# Designing a minibinder against a Tfx family protein

The target is a Tfx family DNA-binding protein from Candidatus Hadarchaeia.

Target sequence: MPKDTFLTDMQVKILELRARGLTQSQIADQLKTSRANICIIERRARENLAKAERTVKFAAKLRAPAIIELKPGDDIMDAPKMIFEAADGAKIKVNLSTPEIIAKIKESSGNRLQGRSVRERIELVLTRDGGLLVY

Starting minibinder: SMSQLEQAIEAVEKEARRQLRSTLKLAEKNGDEDQVKRMKRLRRRVERLAKRAKKYAKKPDKQEPAVIKAAMMALIILEAMNAAEEMS

Predicted starting complex, target first:
Amino acid sequence: MPKDTFLTDMQVKILELRARGLTQSQIADQLKTSRANICIIERRARENLAKAERTVKFAAKLRAPAIIELKPGDDIMDAPKMIFEAADGAKIKVNLSTPEIIAKIKESSGNRLQGRSVRERIELVLTRDGGLLVY
Amino acid sequence: SMSQLEQAIEAVEKEARRQLRSTLKLAEKNGDEDQVKRMKRLRRRVERLAKRAKKYAKKPDKQEPAVIKAAMMALIILEAMNAAEEMS
């Protein structure tokens, strides 16, 4: 198993068991330790996972062909035009249609929308393959 | 159709391979054999991380390990950029 700089092997195991639906008590029983100990290890694992997620986001943005910002008050129906214009400037073919772009924004950031209006800042990262990441 | 995690993994992999290619060429131009060996090791590590991250990203119970492997590739980008700066 390759060495993991963000999580210990035990932290990875606990997160995998949680993802399979086991409770902290069930994991504690299986690993012959207390629920309190599992809780501590999981909390640390979650903190380290959040750091890893921020690192991936940083790297995905580092040399992205384009990044489009949606600010509070913006209308998400304007996002496809903004993306296509940025893609044209970067000479990238966007691999999503207008409806697919809107659907992806809603799926990834629906909690930051009020209807069509952006409530909290959203970043749209255009990838070199014409995909879209929503942060 | 790929998930957002899968798309992020591919974006990071491509950037890592691009940066390593550039840094490797610089190391070769400078005759820096230690950096050539290091960059080749990092390139092989990126290949293994990307393969495993993509495999894990398809499994519901392996999403977190997939993110970790993608993050390790992202750190390799920074390592390669630092090596290029040192040789400049």

All structures and binding changes described here are computed, and none is confirmed by measurement.

## 1. A74V

The A74V candidate's predicted affinity for the target decreases. Ala74, in the binder's third helix, rests against target Thr55, but with valine the model finds no reliable bound arrangement. A branched side chain may crowd this close approach between helices. The starting sequence remains the working design.

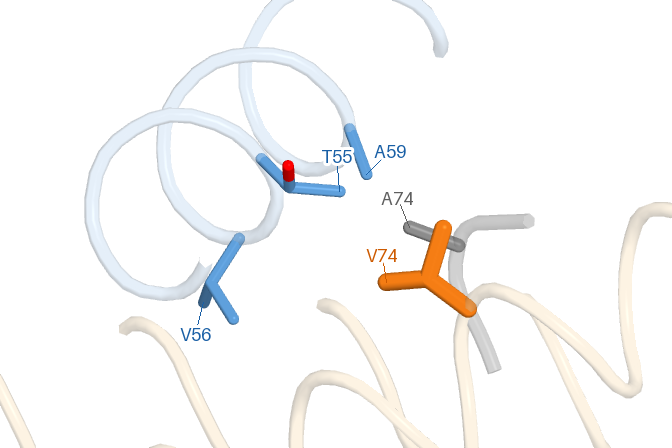
A74V near target Thr55, Val56 and Ala59, with the old side chain gray, the new one orange and target residues blue. Throughout, dashed lines are the polar contacts of just the one model drawn; the description keeps to bonds found in a majority of the models.

## 2. K62Y and I77A

Following K62Y and I77A, the binder is predicted to bind more weakly. Its loop residue Lys62 forms a salt bridge with target Glu16, although it also lies near the like-charged Arg20. Binder Ile77 grazes target Ala59 and Leu62. Tyrosine gives up the charge and alanine the reach, so either could explain the candidate's uncertain placement. Neither is kept.

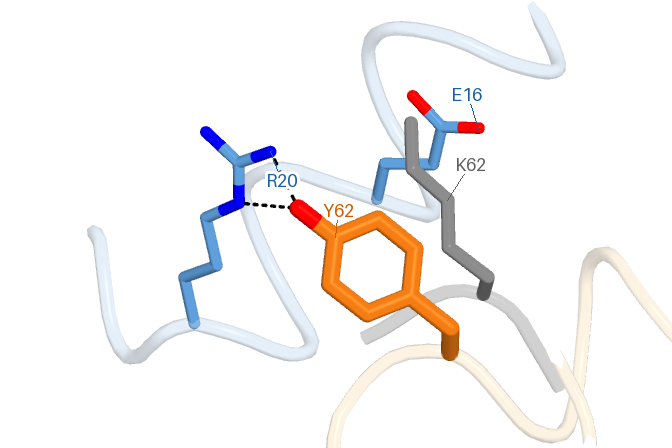
K62Y beside target Glu16 and Arg20.

## 3. Q4N and I68F

The candidate with Q4N and I68F is expected to bind better. In the binder's first helix, Asn4 preserves glutamine's hydrogen bond to the backbone of target Val134. In the third, Phe68 retains isoleucine's contacts with target Phe6, Leu7 and Leu49 and adds Leu15, Asn48 and Ala52. Fuller occupation of this largely nonpolar pocket is a plausible cause, though the changes are not separated. Both enter the working design.

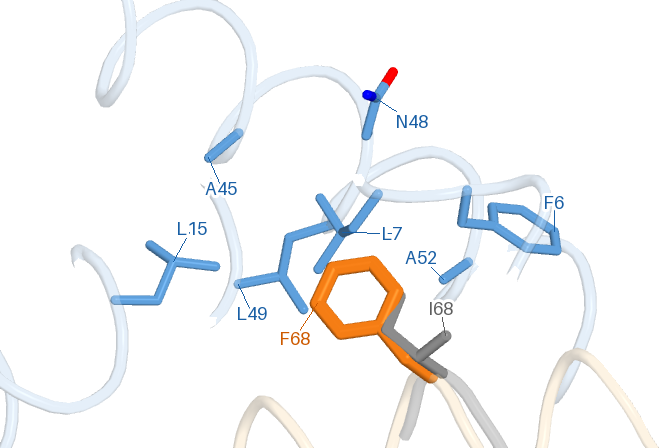
I68F among target Phe6, Leu7, Leu15, Asn48, Leu49 and Ala52.

## 4. S3P and P65S

Prediction places the S3P and P65S candidate below the working design. Binder position 3 only brushes the target, at Lys104 before and Ser108 after. Pro65, in the third helix, lies against target Glu16, whereas serine finds no lasting partner. Binder Ala8 also loses contact with target Leu133. Reduced packing may account for the decline, and both changes are dropped.

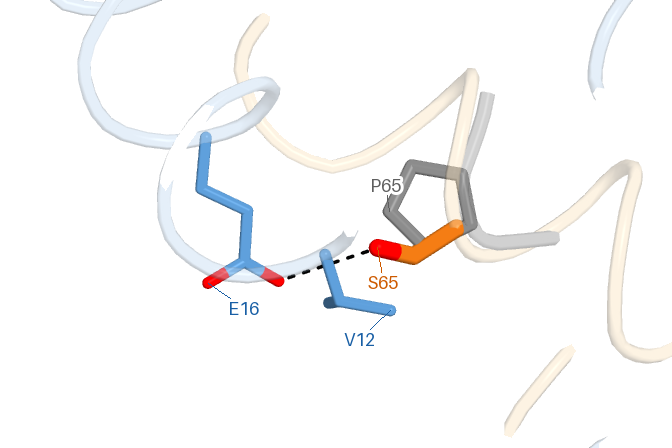
P65S near target Val12 and Glu16.

## 5. N4M and L75S

Swapping in N4M and L75S is predicted to leave a much weaker binder, with no dependable position on the target. Methionine lacks the amide with which binder Asn4 may bond to target Val134. Serine replaces the nonpolar surface that third-helix Leu75 presents to target Phe6. Either loss could be responsible, and the pair is discarded.

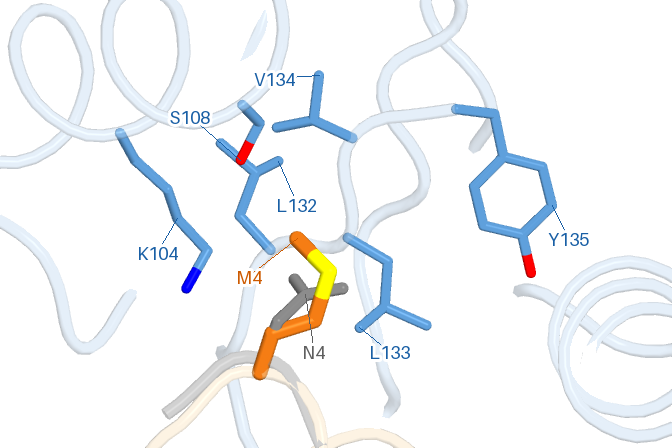
N4M near target Lys104, Leu133, Val134 and Tyr135.

## 6. F68K

The F68K candidate's computed affinity falls sharply, and its binding arrangement is unresolved. Binder Phe68 fills the pocket around target Phe6, Leu7 and Leu49. Lysine would bury a charge where both isoleucine and phenylalanine offer hydrocarbon, which is likely to be costly. Phe68 stays.

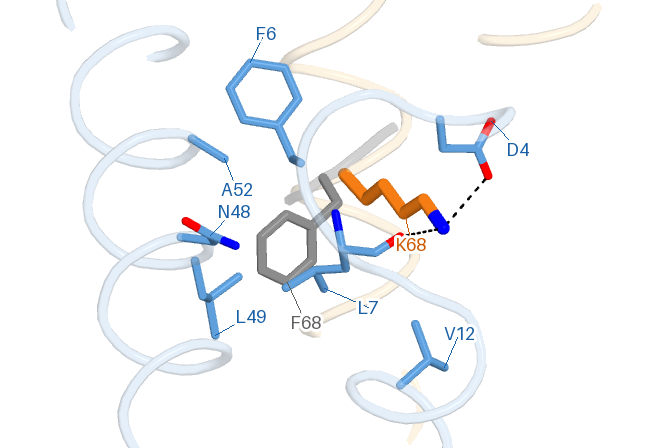
F68K among target Phe6, Leu7, Leu49 and Ala52.

## 7. L75M and L78F

Following L75M and L78F, modelled binding is stronger. Along the binder's third helix, Leu78 only skims target Phe58, while Phe78 settles against it. Met75 lightly touches target Phe6 and Thr55, in place of leucine's firmer contact with Phe6. Pairing two aromatic rings could help, but neither change is tested alone. Both are carried forward.

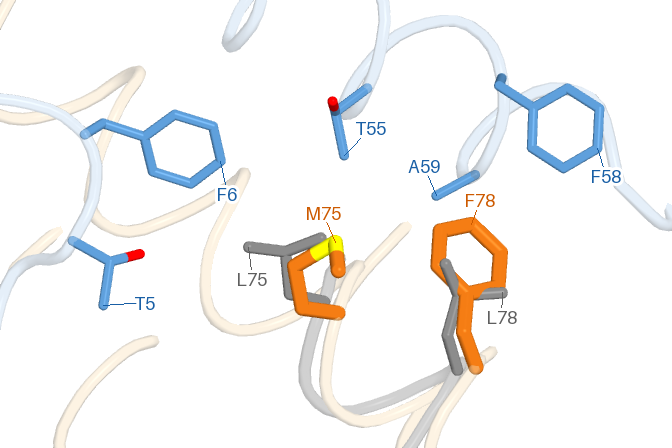
L75M and L78F near target Phe6, Thr55 and Phe58.

## 8. N4G

The N4G candidate is expected to bind much worse. Binder Asn4 lies against the target strand at Leu133 and Val134 and hydrogen-bonds to its backbone. With glycine, no convincing complex emerges. Losing the side chain probably removes an anchor, and glycine may also loosen the start of the helix. Asn4 is retained.

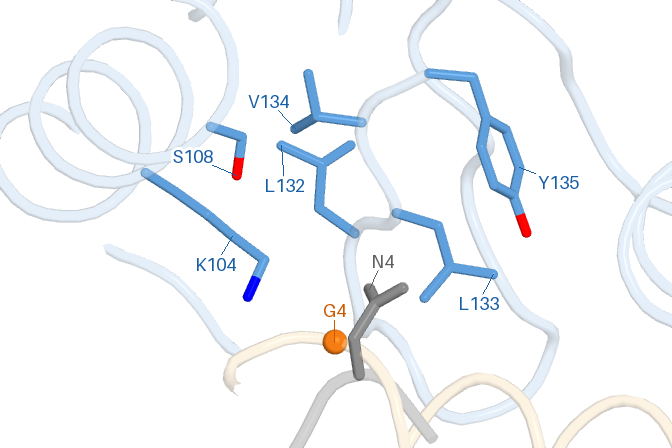
N4G beside target Leu133, Val134 and Tyr135.

## 9. V67W and M72F

Calculation puts the V67W and M72F candidate far below the working design. In the binder's third helix, Val67 fits against target Leu49, Ala52 and Glu53, while Met72 makes glancing contact with Asp4 and Phe6. The candidate cannot be placed reliably. Tryptophan may be too large for valine's site, although Phe72 could also interfere. Both are rejected.

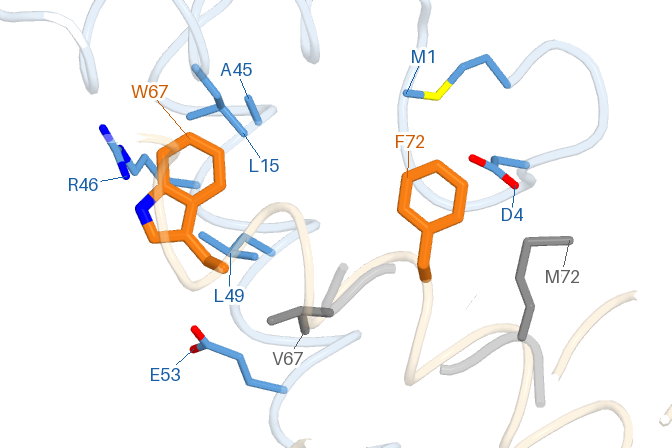
V67W and M72F, with the candidate laid onto the earlier design's pose, near target Asp4, Leu49 and Glu53.

## 10. P65M

Swapping in P65M is predicted to make a much stronger binder. In the working design, Pro65 contacts target Val12. Methionine keeps that contact and extends to Leu7 and Leu15, so its long, flexible side chain appears well suited to this nonpolar patch. Elsewhere, binder Gln19 gains a hydrogen bond to target Arg63, and binder Arg18 loses its like-charge encounter with that residue. Met65 joins the working design.

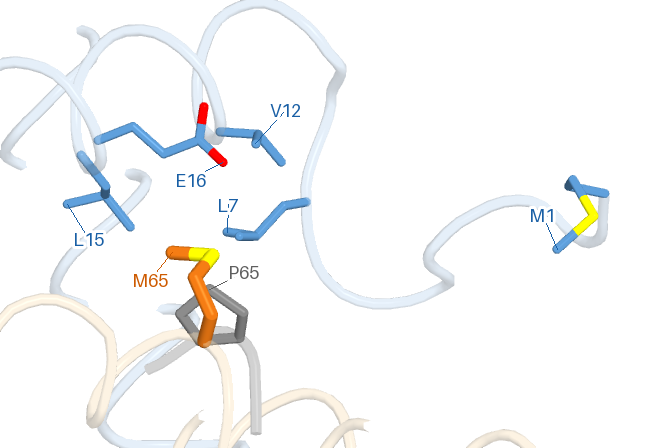
P65M near target Leu7, Val12, Leu15 and Glu16.

## 11. A71M

The A71M candidate's predicted affinity drops steeply. Binder Ala71, in the third helix, nestles against target Phe6, Ala52 and Thr55, and methionine yields no credible bound structure. The length that suits position 65 probably has no room here and forces the surfaces apart. Ala71 stays.

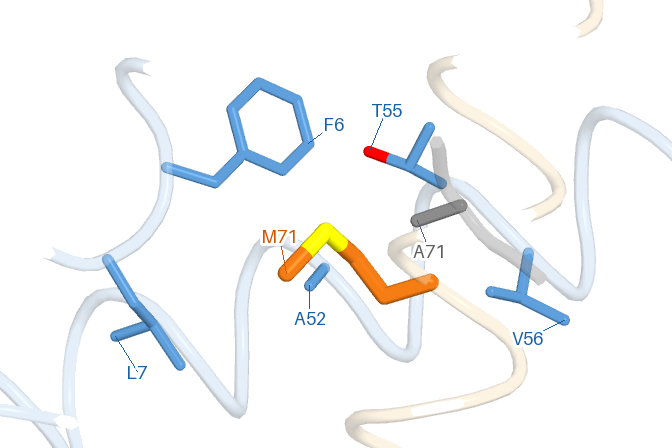
A71M among target Phe6, Ala52 and Thr55.

## 12. Q19E

Following Q19E, the binder is expected to bind about as strongly as before. In its first helix, Glu19 turns glutamine's hydrogen bond with target Arg63 into a salt bridge. However, binder Glu15 switches its own bridge from Arg63 to target Arg128. The charges seem to exchange partners with little net benefit, and the change is not adopted.

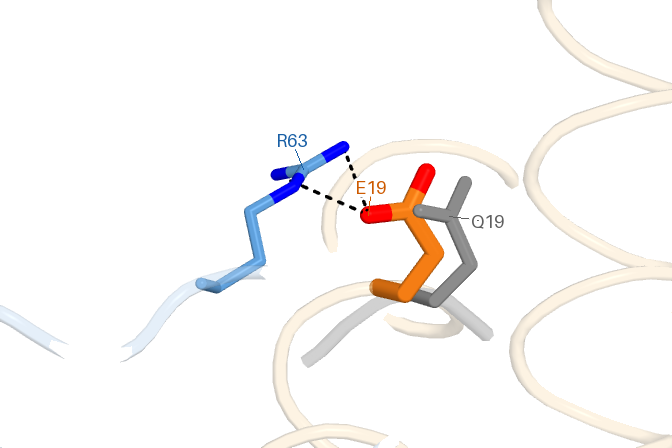
Q19E beside target Arg63.

## 13. K14A and F78L

The candidate with K14A and F78L probably binds about equally, according to the model. Ala14, in the binder's first helix, gives up lysine's salt bridge with target Asp129, and Leu78 has only slight contact with target Phe58. The contacts do not explain why these losses cost so little, but neither original residue appears essential. The working design is unchanged.

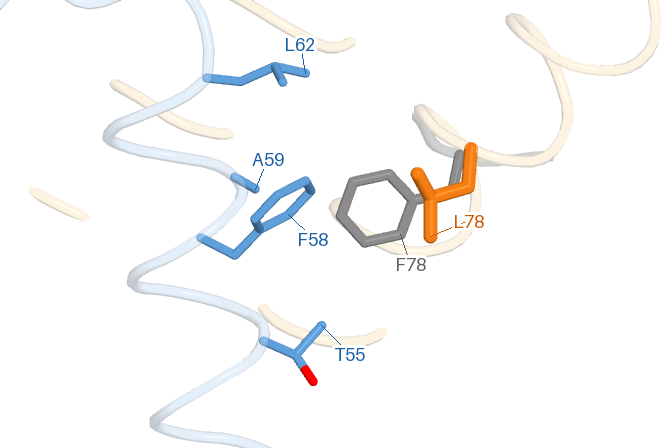
F78L near target Thr55, Phe58, Ala59 and Leu62.

## 14. S3W and R52Y

Prediction ranks the S3W and R52Y candidate far below the working design. Binder Ser3 hardly reaches target Lys104, whereas Trp3 lies against Val56, Lys57 and Tyr135. Meanwhile, binder Asn4 loses its hydrogen bond and packing with the target strand. Position 52, in the binder's second helix, has no stable target contact before or after. Tryptophan may therefore gain its contacts by displacing a more valuable anchor. Neither change is kept.

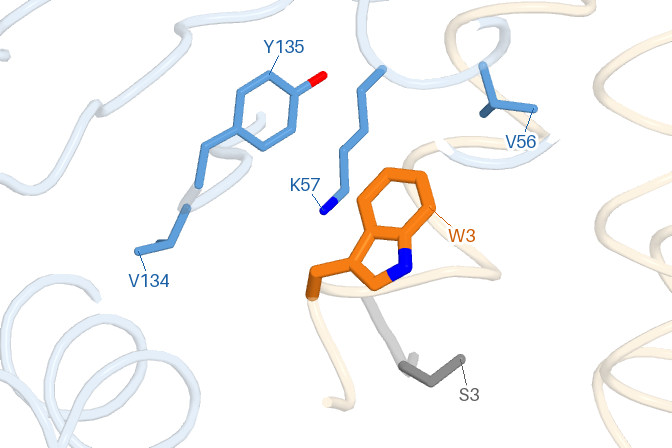
S3W, with the old binder laid onto the new pose, near target Val56, Lys57, Val134 and Tyr135.

## 15. E15D and R52V

Swapping in E15D and R52V is predicted to leave a roughly equally good binder. In the first helix, the shorter Asp15 still touches target Arg63 but loses glutamate's salt bridge. Binder Val52, like the arginine it replaces, stays clear of lasting target contact. This bridge appears to contribute little, and the working design stands.

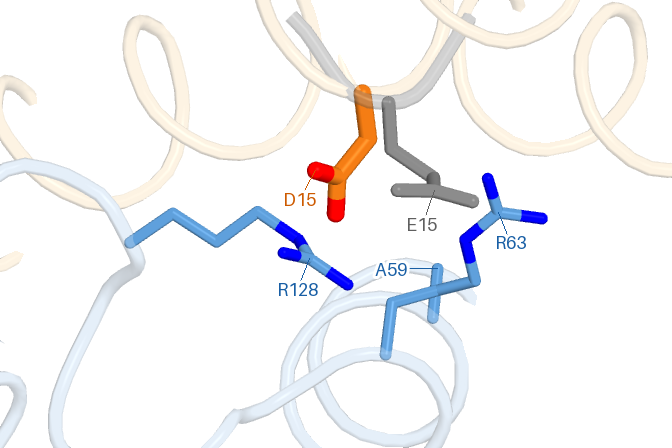
E15D near target Ala59, Arg63 and Arg128.

## 16. A8T and A11V

With A8T and A11V, computed affinity increases. In the binder's first helix, Thr8 trades alanine's packing on target Leu133 for a hydrogen bond to Tyr135. Val11 presses against target Ala60, Thr127 and Leu133, where alanine only grazes the last two. Modest enlargement seems to suit this surface, although the two contributions cannot be separated. Both changes are kept.

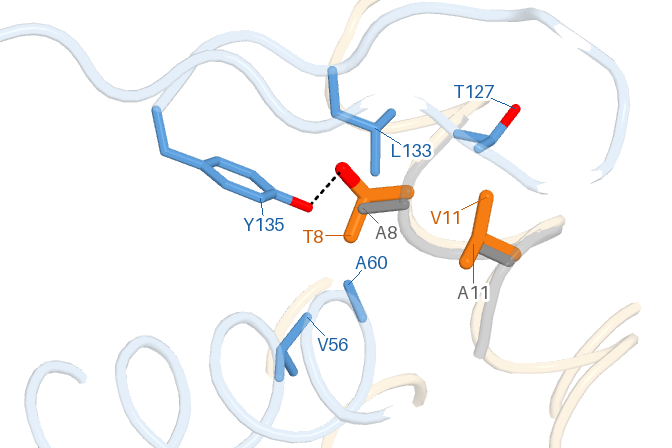
A8T and A11V near target Ala60, Thr127, Leu133 and Tyr135.

## The resulting design

The best design overall combines Q4N, A8T, A11V, P65M, I68F, L75M and L78F. It is predicted to bind far better than the starting minibinder, through a confidently modelled interface.

Final sequence: SMSNLEQTIEVVEKEARRQLRSTLKLAEKNGDEDQVKRMKRLRRRVERLAKRAKKYAKKPDKQEMAVFKAAMMAMIIFEAMNAAEEMS

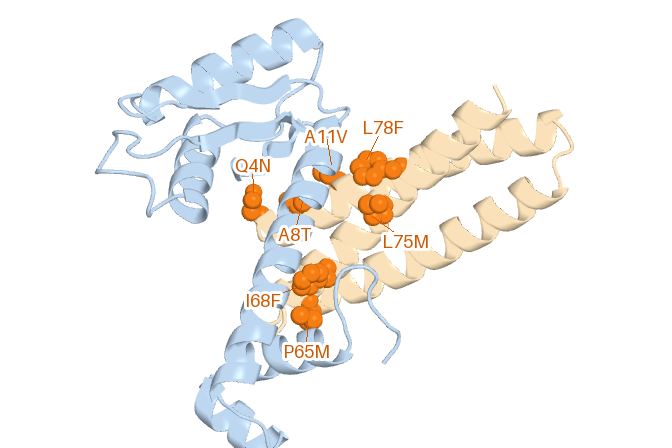
The final complex, with the target pale blue, the binder pale orange and side chains that differ from the start as orange spheres.

## What this target wants from a binder

The predictions favor a third helix with side chains matched to the available space. Methionine at binder position 65 and phenylalanine at 68 cover the nonpolar region around target Phe6, Leu7, Leu15 and Leu49. Positions 71 and 74 favor alanine, and valine suits 67. Met75 and Phe78 extend the contact to target Phe6 and Phe58, though leucine at 78 appears tolerable.

On the first helix, the models favor an amide, asparagine or glutamine, at position 4 to meet the backbone of target Val134. Thr8 and Val11 together add a hydrogen bond and close packing nearby. Charge pairings at binder positions 14, 15 and 19 seem to matter less.

The predictions argue against charge at binder position 68, added bulk at 71 and 74, and glycine at 4. Tryptophan at 3 or 67 is also suspect, although each is tested only alongside another change.